# Design review of an antibody Fv against a THUMP domain

The target was the THUMP domain of a probable tRNA sulfurtransferase from Thermococcus kodakarensis.

Target sequence: REATEVLTRVFGIVSLSPAMEVDAELEKINKTALKLFRKKKRELNLEKPKFRVTARRITKEFPLKSPEIQAKVGEYILENEESEVNLHEYDIEVGVELMEGKAYIFVDK

Starting Fv, with each chain numbered sequentially: VH: QVQLVQSGAEVKKPGASVKVSCKAFGYSFTNYFMHWVRQAPGQGLEWVGWIAPFDGDTNYAQKFQGRVTMTRDTSISTAYMELSRLRSDDTAVYYCARTLFVYTRFDIWGQGTMVTVSS VL: DIQMTQSPSSVSASVGDRVTIACRASESVLKYLNWYQQRPGKAPQLLIYAAKKLHSGVPSRFSGSGSGTDFTLTINSLQPEDFATYYCQQVFISPVTFGGGTKLEIK

Modelled complex:
Amino acid sequence: REATEVLTRVFGIVSLSPAMEVDAELEKINKTALKLFRKKKRELNLEKPKFRVTARRITKEFPLKSPEIQAKVGEYILENEESEVNLHEYDIEVGVELMEGKAYIFVDK
Amino acid sequence: QVQLVQSGAEVKKPGASVKVSCKAFGYSFTNYFMHWVRQAPGQGLEWVGWIAPFDGDTNYAQKFQGRVTMTRDTSISTAYMELSRLRSDDTAVYYCARTLFVYTRFDIWGQGTMVTVSS
Amino acid sequence: DIQMTQSPSSVSASVGDRVTIACRASESVLKYLNWYQQRPGKAPQLLIYAAKKLHSGVPSRFSGSGSGTDFTLTINSLQPEDFATYYCQQVFISPVTFGGGTKLEIK
Repeated sequence: REATEVLTRVFGIVSLSPAMEVDAELEKINKTALKLFRKKKRELNLEKPKFRVTARRITKEFPLKSPEIQAKVGEYILENEESEVNLHEYDIEVGVELMEGKAYIFVDK
Repeated sequence: QVQLVQSGAEVKKPGASVKVSCKAFGYSFTNYFMHWVRQAPGQGLEWVGWIAPFDGDTNYAQKFQGRVTMTRDTSISTAYMELSRLRSDDTAVYYCARTLFVYTRFDIWGQGTMVTVSS
Repeated sequence: DIQMTQSPSSVSASVGDRVTIACRASESVLKYLNWYQQRPGKAPQLLIYAAKKLHSGVPSRFSGSGSGTDFTLTINSLQPEDFATYYCQQVFISPVTFGGGTKLEIK
């Protein structure tokens, strides 16, 4: 599913970043987040980028809360791509926003 | 040589408060989450809650909401758990344990702090 | 909250035996299940995470299996140091919860 541009005022995103829309399912969120992470890692030409995950539930129907989503997505990336978690100093920030049964996944620097 | 070192045993009377410390060594204190778990004598493990040292955010098990306060001092890499209005059934060993993500494996545990509540 | 049920509560075994310990979640926790070993008077120590993955330094005689609601810890060829209490833990959803423990005793 191709990226849909996400407007910051609607989802509270500070920067303009292309986003991918998927159904709000953990497996789809994880796979999409990893795909976008790999793309950004290649663009930055880093072998072991530092990253963090942020999640926000715009609407609250998704069964996992923001900290749980952050943990699941972060762990999936760490286990499937050479990387390092750092909440303070990061090269890549993976964003996940949940709204009305959809997830909007994006990466930022 | 990653380790968590906790404060010594405490004996308290019902109605008092106790504050247990957990000092981190050998890793970036603010890059991990700190959980607290207790174990009554001869019993299993019970999750109390967590603190995020980087911003001080907390989450407590419903059972302890209103009686527990978790804080930290990042300048000395130390987390604290304070439990108030102690009762005899709060007698337990209290452990700190770290996680890399907030809800994942507890890979390093402190040695435990025995808190005894008796009249 | 997700209830974690371990069985048996205790088991007696001899050095060299194969032992299995069961853990059942009241609802699916997918693979987000950990196992801990606790020796008497000591803090718990991580053995297995993500249902099946051995923590660094854990001997290969320990293995984990299962997903969803039913999980098993297996110890092949028990050693003297394996006599301890074992706990499962789900970390799928808050609050994190532990099983009641299984005490492994020397026969």

All structures were predicted, and every effect came from comparing the modelled interfaces rather than from measurement.

## Light-chain loops at target E68 and K72

Light-chain S94G removed the side chain of a CDR-L3 serine whose backbone hydrogen-bonded to target E68. With S94G in place, predicted binding rose, and the mutation was carried forward. Glycine kept the backbone bond, while heavy-chain N31 lost its bond to target V85 and heavy-chain Y103 lost contact with target P67. These changes did not explain the gain, though glycine may have let the loop adopt a less strained shape.

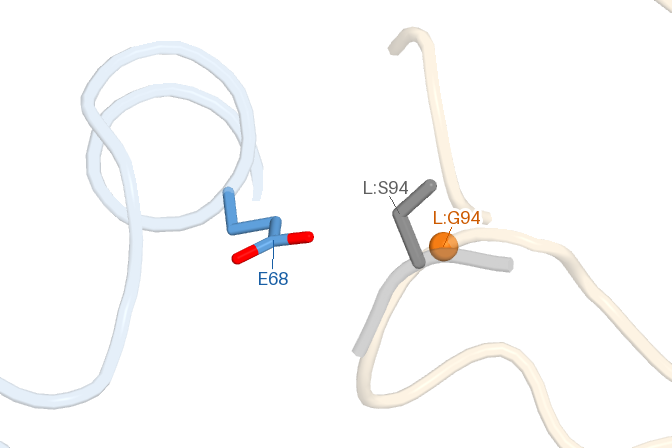
Light-chain S94G beside target E68, with the old side chain in gray, the new residue in orange and the target in blue. Only one of the repeated predictions is pictured each time, with dashes for its possible hydrogen bonds; the text counts only contacts that most of the models share.

Light-chain Y32F took the hydroxyl off a CDR-L1 tyrosine that lay against target K72. Modelled binding for this variant was on a par with the best design so far, so tyrosine stayed. Phenylalanine made the same contact, suggesting that the hydroxyl contributed little.

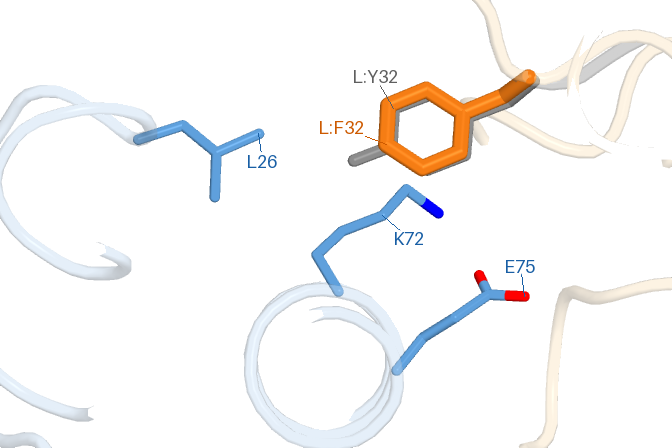
Light-chain Y32F with target L26, K72 and E75.

## CDR-H3 and the neighbouring light-chain loops

Heavy-chain F101L put a smaller hydrophobic residue in CDR-H3, where the phenyl ring had covered target A71, G74, E75, L78 and V85. The F101L form was predicted to grip the target about as tightly and was not adopted. Leucine reached the same residues except L78, and contacts shifted elsewhere, with heavy-chain N31 regaining its bond to target V85. An aromatic ring did not appear essential on this largely nonpolar patch.

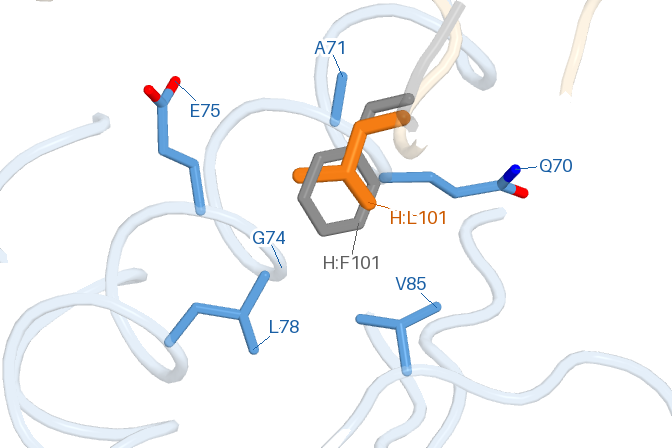
Heavy-chain F101L with target A71, G74, E75, L78 and V85.

Heavy-chain F101R replaced the same ring, lodged between the target helix and strand residue V85, with a long, charged side chain. The mutation was notable because it severely impaired predicted binding, and it was discarded. The Fv could no longer be placed reliably on the target, so no new contacts could be trusted. The cost of burying a charge near target L78 and V85 was a plausible cause.

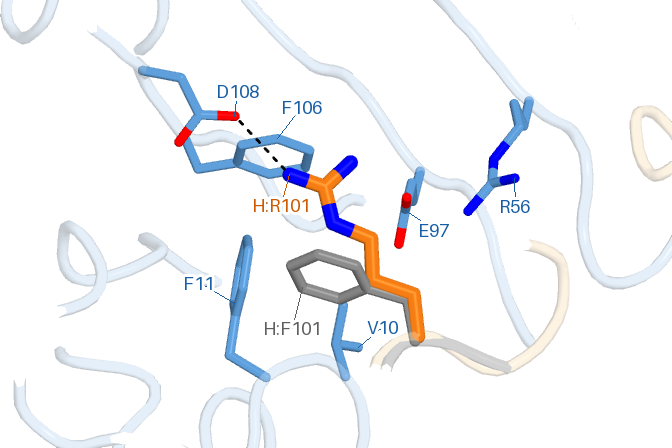
Heavy-chain F101R, with the previous binder laid onto the new pose, near target V10, F11, R56, E97, F106 and D108.

Light-chain F92Y added a hydroxyl to a CDR-L3 residue that rested on target L64 and K72 and hydrogen-bonded to K72 through its backbone. The mutation made computed binding no different and was set aside. Tyrosine preserved all these interactions, and its hydroxyl apparently found no useful partner.

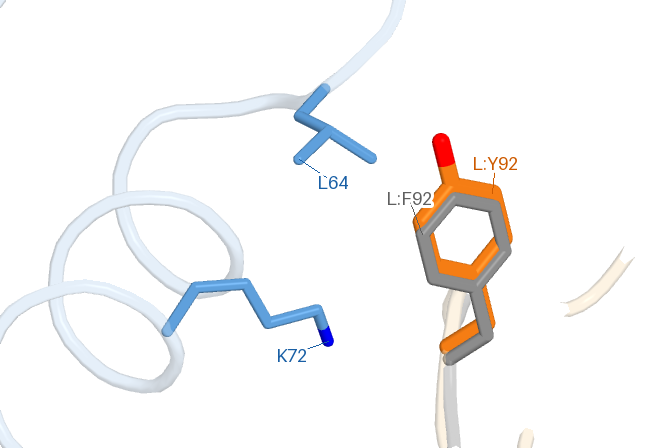
Light-chain F92Y with target L64 and K72.

Light-chain L30S substituted a small polar residue for a CDR-L1 leucine that only grazed target L26. With L30S in place, predicted binding stayed level, and leucine was retained. Serine made no consistent contact with the target, so this position probably supplied little of the interface.

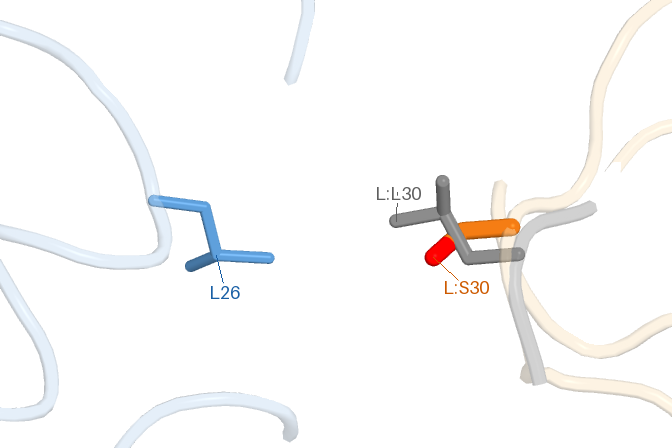
Light-chain L30S near target L26.

Heavy-chain F101Y added a hydroxyl to the ring seated among target A71, G74, E75, L78 and V85. When binding was modelled for this variant, the result was a large loss relative to the best design so far, and phenylalanine stayed. No dependable binding arrangement emerged. Since leucine had been tolerated and arginine had not, the likeliest reading was that the site disfavored a longer side chain with a polar tip.

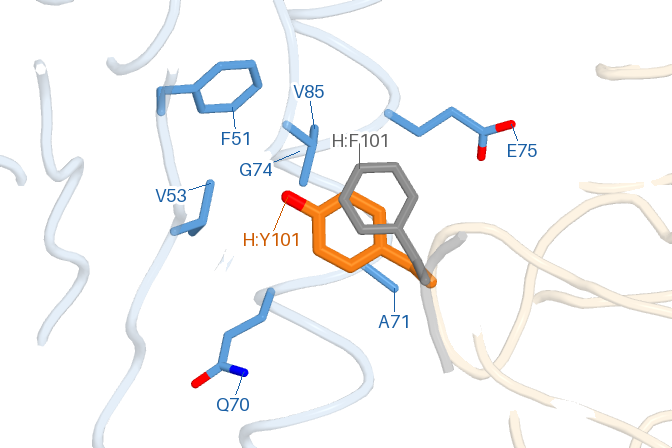
Heavy-chain F101Y with target F51, V53, Q70, A71, G74, E75 and V85.

Heavy-chain T104S removed a methyl group from a CDR-H3 threonine that hydrogen-bonded to target E75. The T104S form was expected to hold the target just as tightly and was not kept. Serine only brushed E75, without the hydrogen bond. That bond seemed dispensable, perhaps because heavy-chain R105 still paired with the same carboxylate.

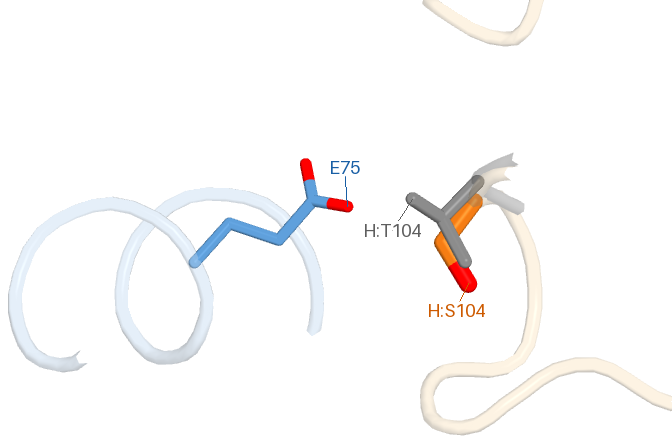
Heavy-chain T104S beside target E75.

## CDR-H1 and CDR-L2

Heavy-chain N31L exchanged an amide for a hydrocarbon in CDR-H1, where asparagine had contacted target N86 and hydrogen-bonded to the backbone of target L87. The mutation merited attention because it impaired predicted binding, and it was dropped. Leucine made only glancing contact with target N86 and H88. Heavy-chain T30 also lost its bond to target H88, and heavy-chain L100 its contact with target V85. The amide probably anchored this region through a bond that a leucine side chain cannot form.

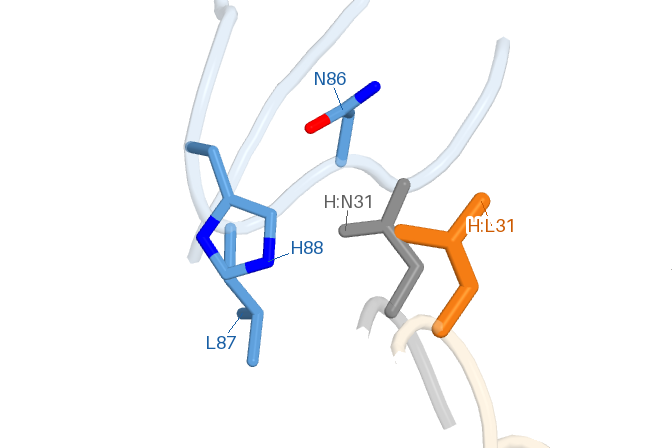
Heavy-chain N31L with target N86, L87 and H88.

Light-chain K53R kept the positive charge at a CDR-L2 position that formed a salt bridge with target E79. It made no appreciable difference to modelled binding, so lysine remained. Arginine lay against E79 without the salt bridge, while heavy-chain F54 gained contact with target L87. Either the bridge was worth little or the new contacts offset its loss.

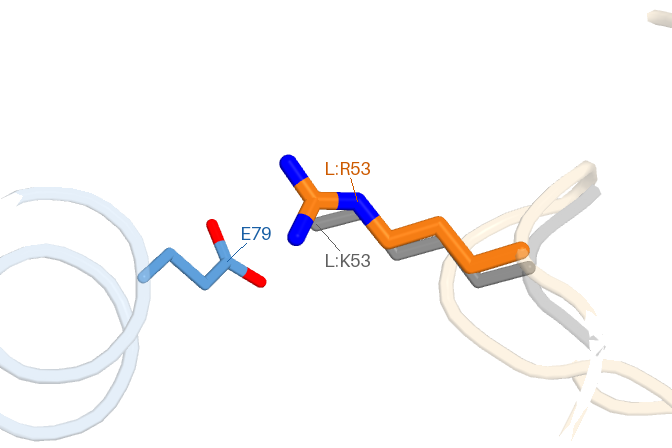
Light-chain K53R beside target E79.

## Loops around the target helix and L64

Light-chain F92W enlarged the CDR-L3 ring that sat on target L64 and K72. With F92W in place, predicted binding held steady, and the mutation was left out. Tryptophan kept those contacts and the backbone bond and also reached target L26, but light-chain I93 lost its contact with target L64. The larger ring seemed to trade one patch of packing for another.

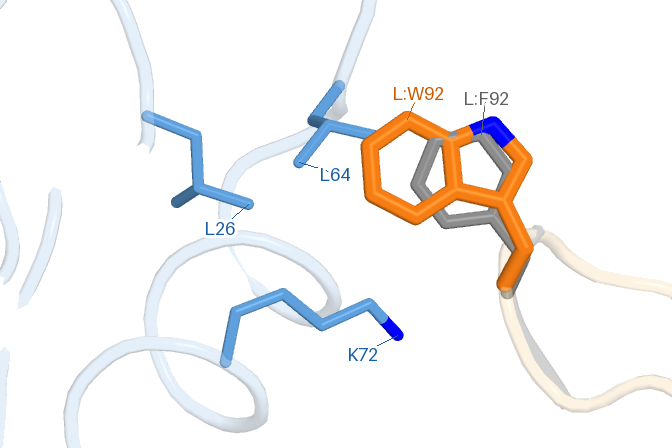
Light-chain F92W with target L26, L64 and K72.

Light-chain V91W introduced a large aromatic residue in CDR-L3, where valine had engaged target K72 only through a backbone hydrogen bond. Computed binding for this variant showed a gain over the best design so far, and the mutation joined light-chain S94G. Tryptophan retained the bond and packed against target K72 and E75. Covering the aliphatic stems of these charged residues probably outweighed nearby losses, including the hydrogen bond from heavy-chain T104 to target E75.

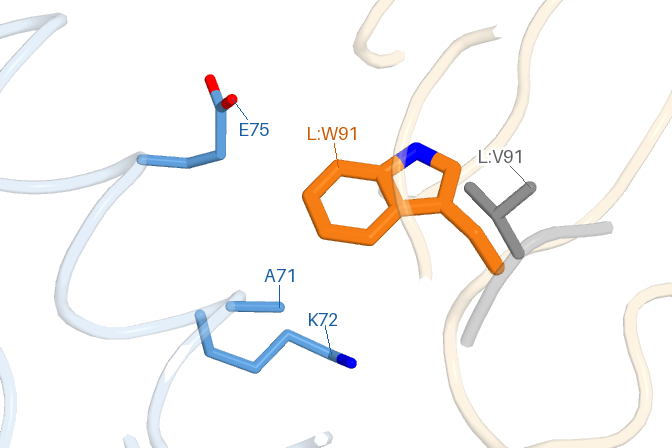
Light-chain V91W with target A71, K72 and E75.

Heavy-chain V102P placed proline in CDR-H3, where valine had touched target P67. The V102P form was predicted to grip the target more tightly and became the best design so far. Proline contacted target Q70 and A71 as well as P67, and heavy-chain W50 and Y103 also settled against P67. Its ring may have held the loop in a shape that fitted the start of the helix.

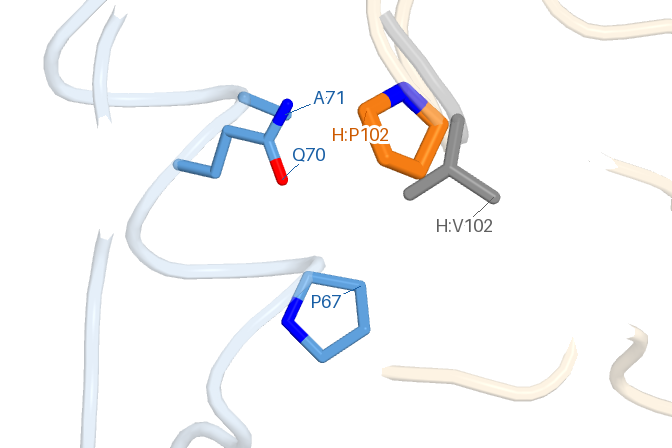
Heavy-chain V102P with target P67, Q70 and A71.

Light-chain F92Y was tried again, now beside light-chain W91, with phenylalanine contacting target L64 and K72 as before. The repeat was informative because it again left predicted binding unmoved, and it was not adopted. Tyrosine kept the packing and backbone bond, while heavy-chain R105 gained a salt bridge to target E79 and heavy-chain T30 lost packing against target H88. The hydroxyl seemed to offer no net benefit in either setting.

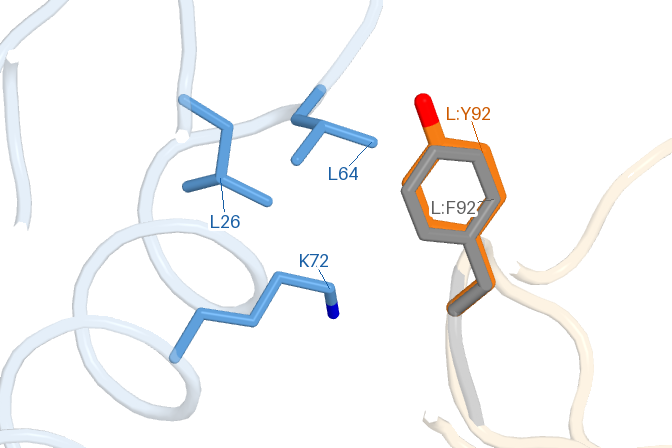
Light-chain F92Y with target L26, L64 and K72.

Light-chain Y32E put an acid in place of the CDR-L1 ring, which by then touched target L26 and K72. The mutation left expected binding much the same, and tyrosine was kept. Glutamate formed a salt bridge with K72, but the ring's packing disappeared, as did the backbone bond from light-chain W91 to that lysine. The gain and losses may have cancelled.

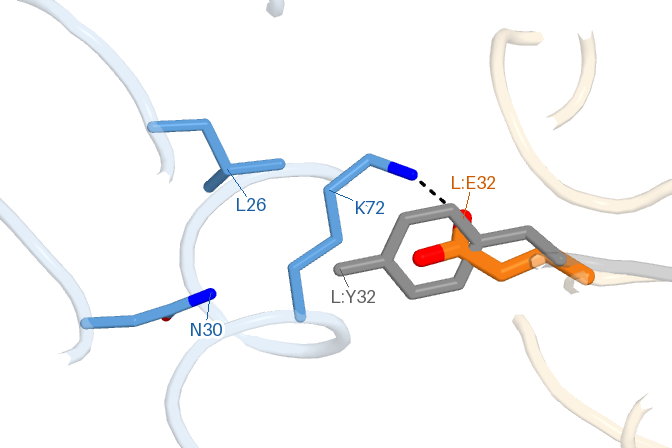
Light-chain Y32E with target L26, N30 and K72.

Light-chain I93Q introduced an amide at a CDR-L3 position that leaned on target L64. With I93Q in place, predicted binding stayed level, and isoleucine remained. Glutamine still touched L64 and added a hydrogen bond to the backbone of target P63, which perhaps only repaid the cost of displacing water.

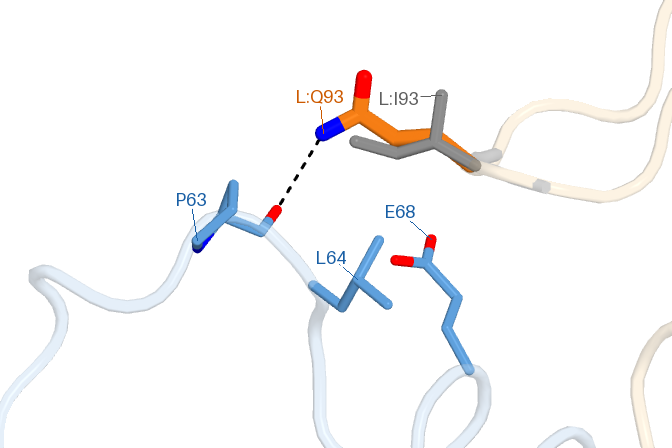
Light-chain I93Q with target P63, L64 and E68.

## The whole interface

The best design overall combined light-chain S94G/V91W with heavy-chain V102P. Its interface was modelled with confidence, and its predicted binding was far better than that of the starting Fv.

Final sequence: VH: QVQLVQSGAEVKKPGASVKVSCKAFGYSFTNYFMHWVRQAPGQGLEWVGWIAPFDGDTNYAQKFQGRVTMTRDTSISTAYMELSRLRSDDTAVYYCARTLFPYTRFDIWGQGTMVTVSS VL: DIQMTQSPSSVSASVGDRVTIACRASESVLKYLNWYQQRPGKAPQLLIYAAKKLHSGVPSRFSGSGSGTDFTLTINSLQPEDFATYYCQQWFIGPVTFGGGTKLEIK

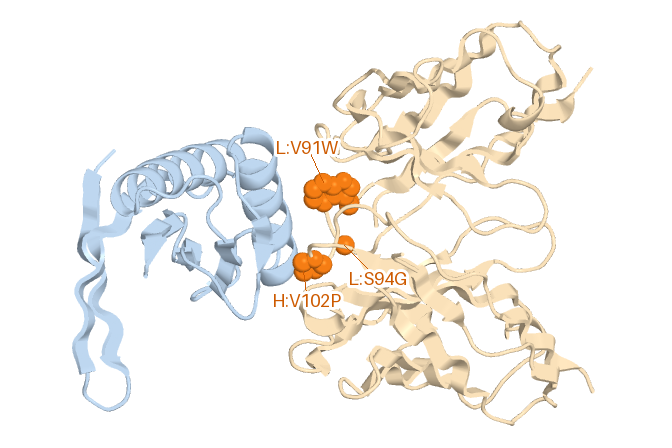
The final complex, with the target in pale blue, the binder in pale orange, and light-chain S94G/V91W and heavy-chain V102P marked by orange spheres.

The predictions favored close packing along the target helix from P67 to E79. That meant a nonpolar side chain, phenylalanine or leucine, at heavy-chain 101, proline at heavy-chain 102 against the start of the helix, and tryptophan at light-chain 91 over target A71, K72 and E75. They also favored glycine at light-chain 94, with its backbone bonded to target E68, and asparagine at heavy-chain 31, bonded to the backbone of target L87. Heavy-chain R105 and light-chain K53 paired with target E75 and E79, although no variant tested removing either charge.

Light-chain 30, 32, 53, 92 and 93 and heavy-chain 104 tolerated the substitutions tried, and an added hydrogen bond or salt bridge there did not improve modelled binding. The changes to avoid, on these predictions, were a charged or hydroxyl-tipped side chain at heavy-chain 101 and a hydrophobic replacement for the amide at heavy-chain 31.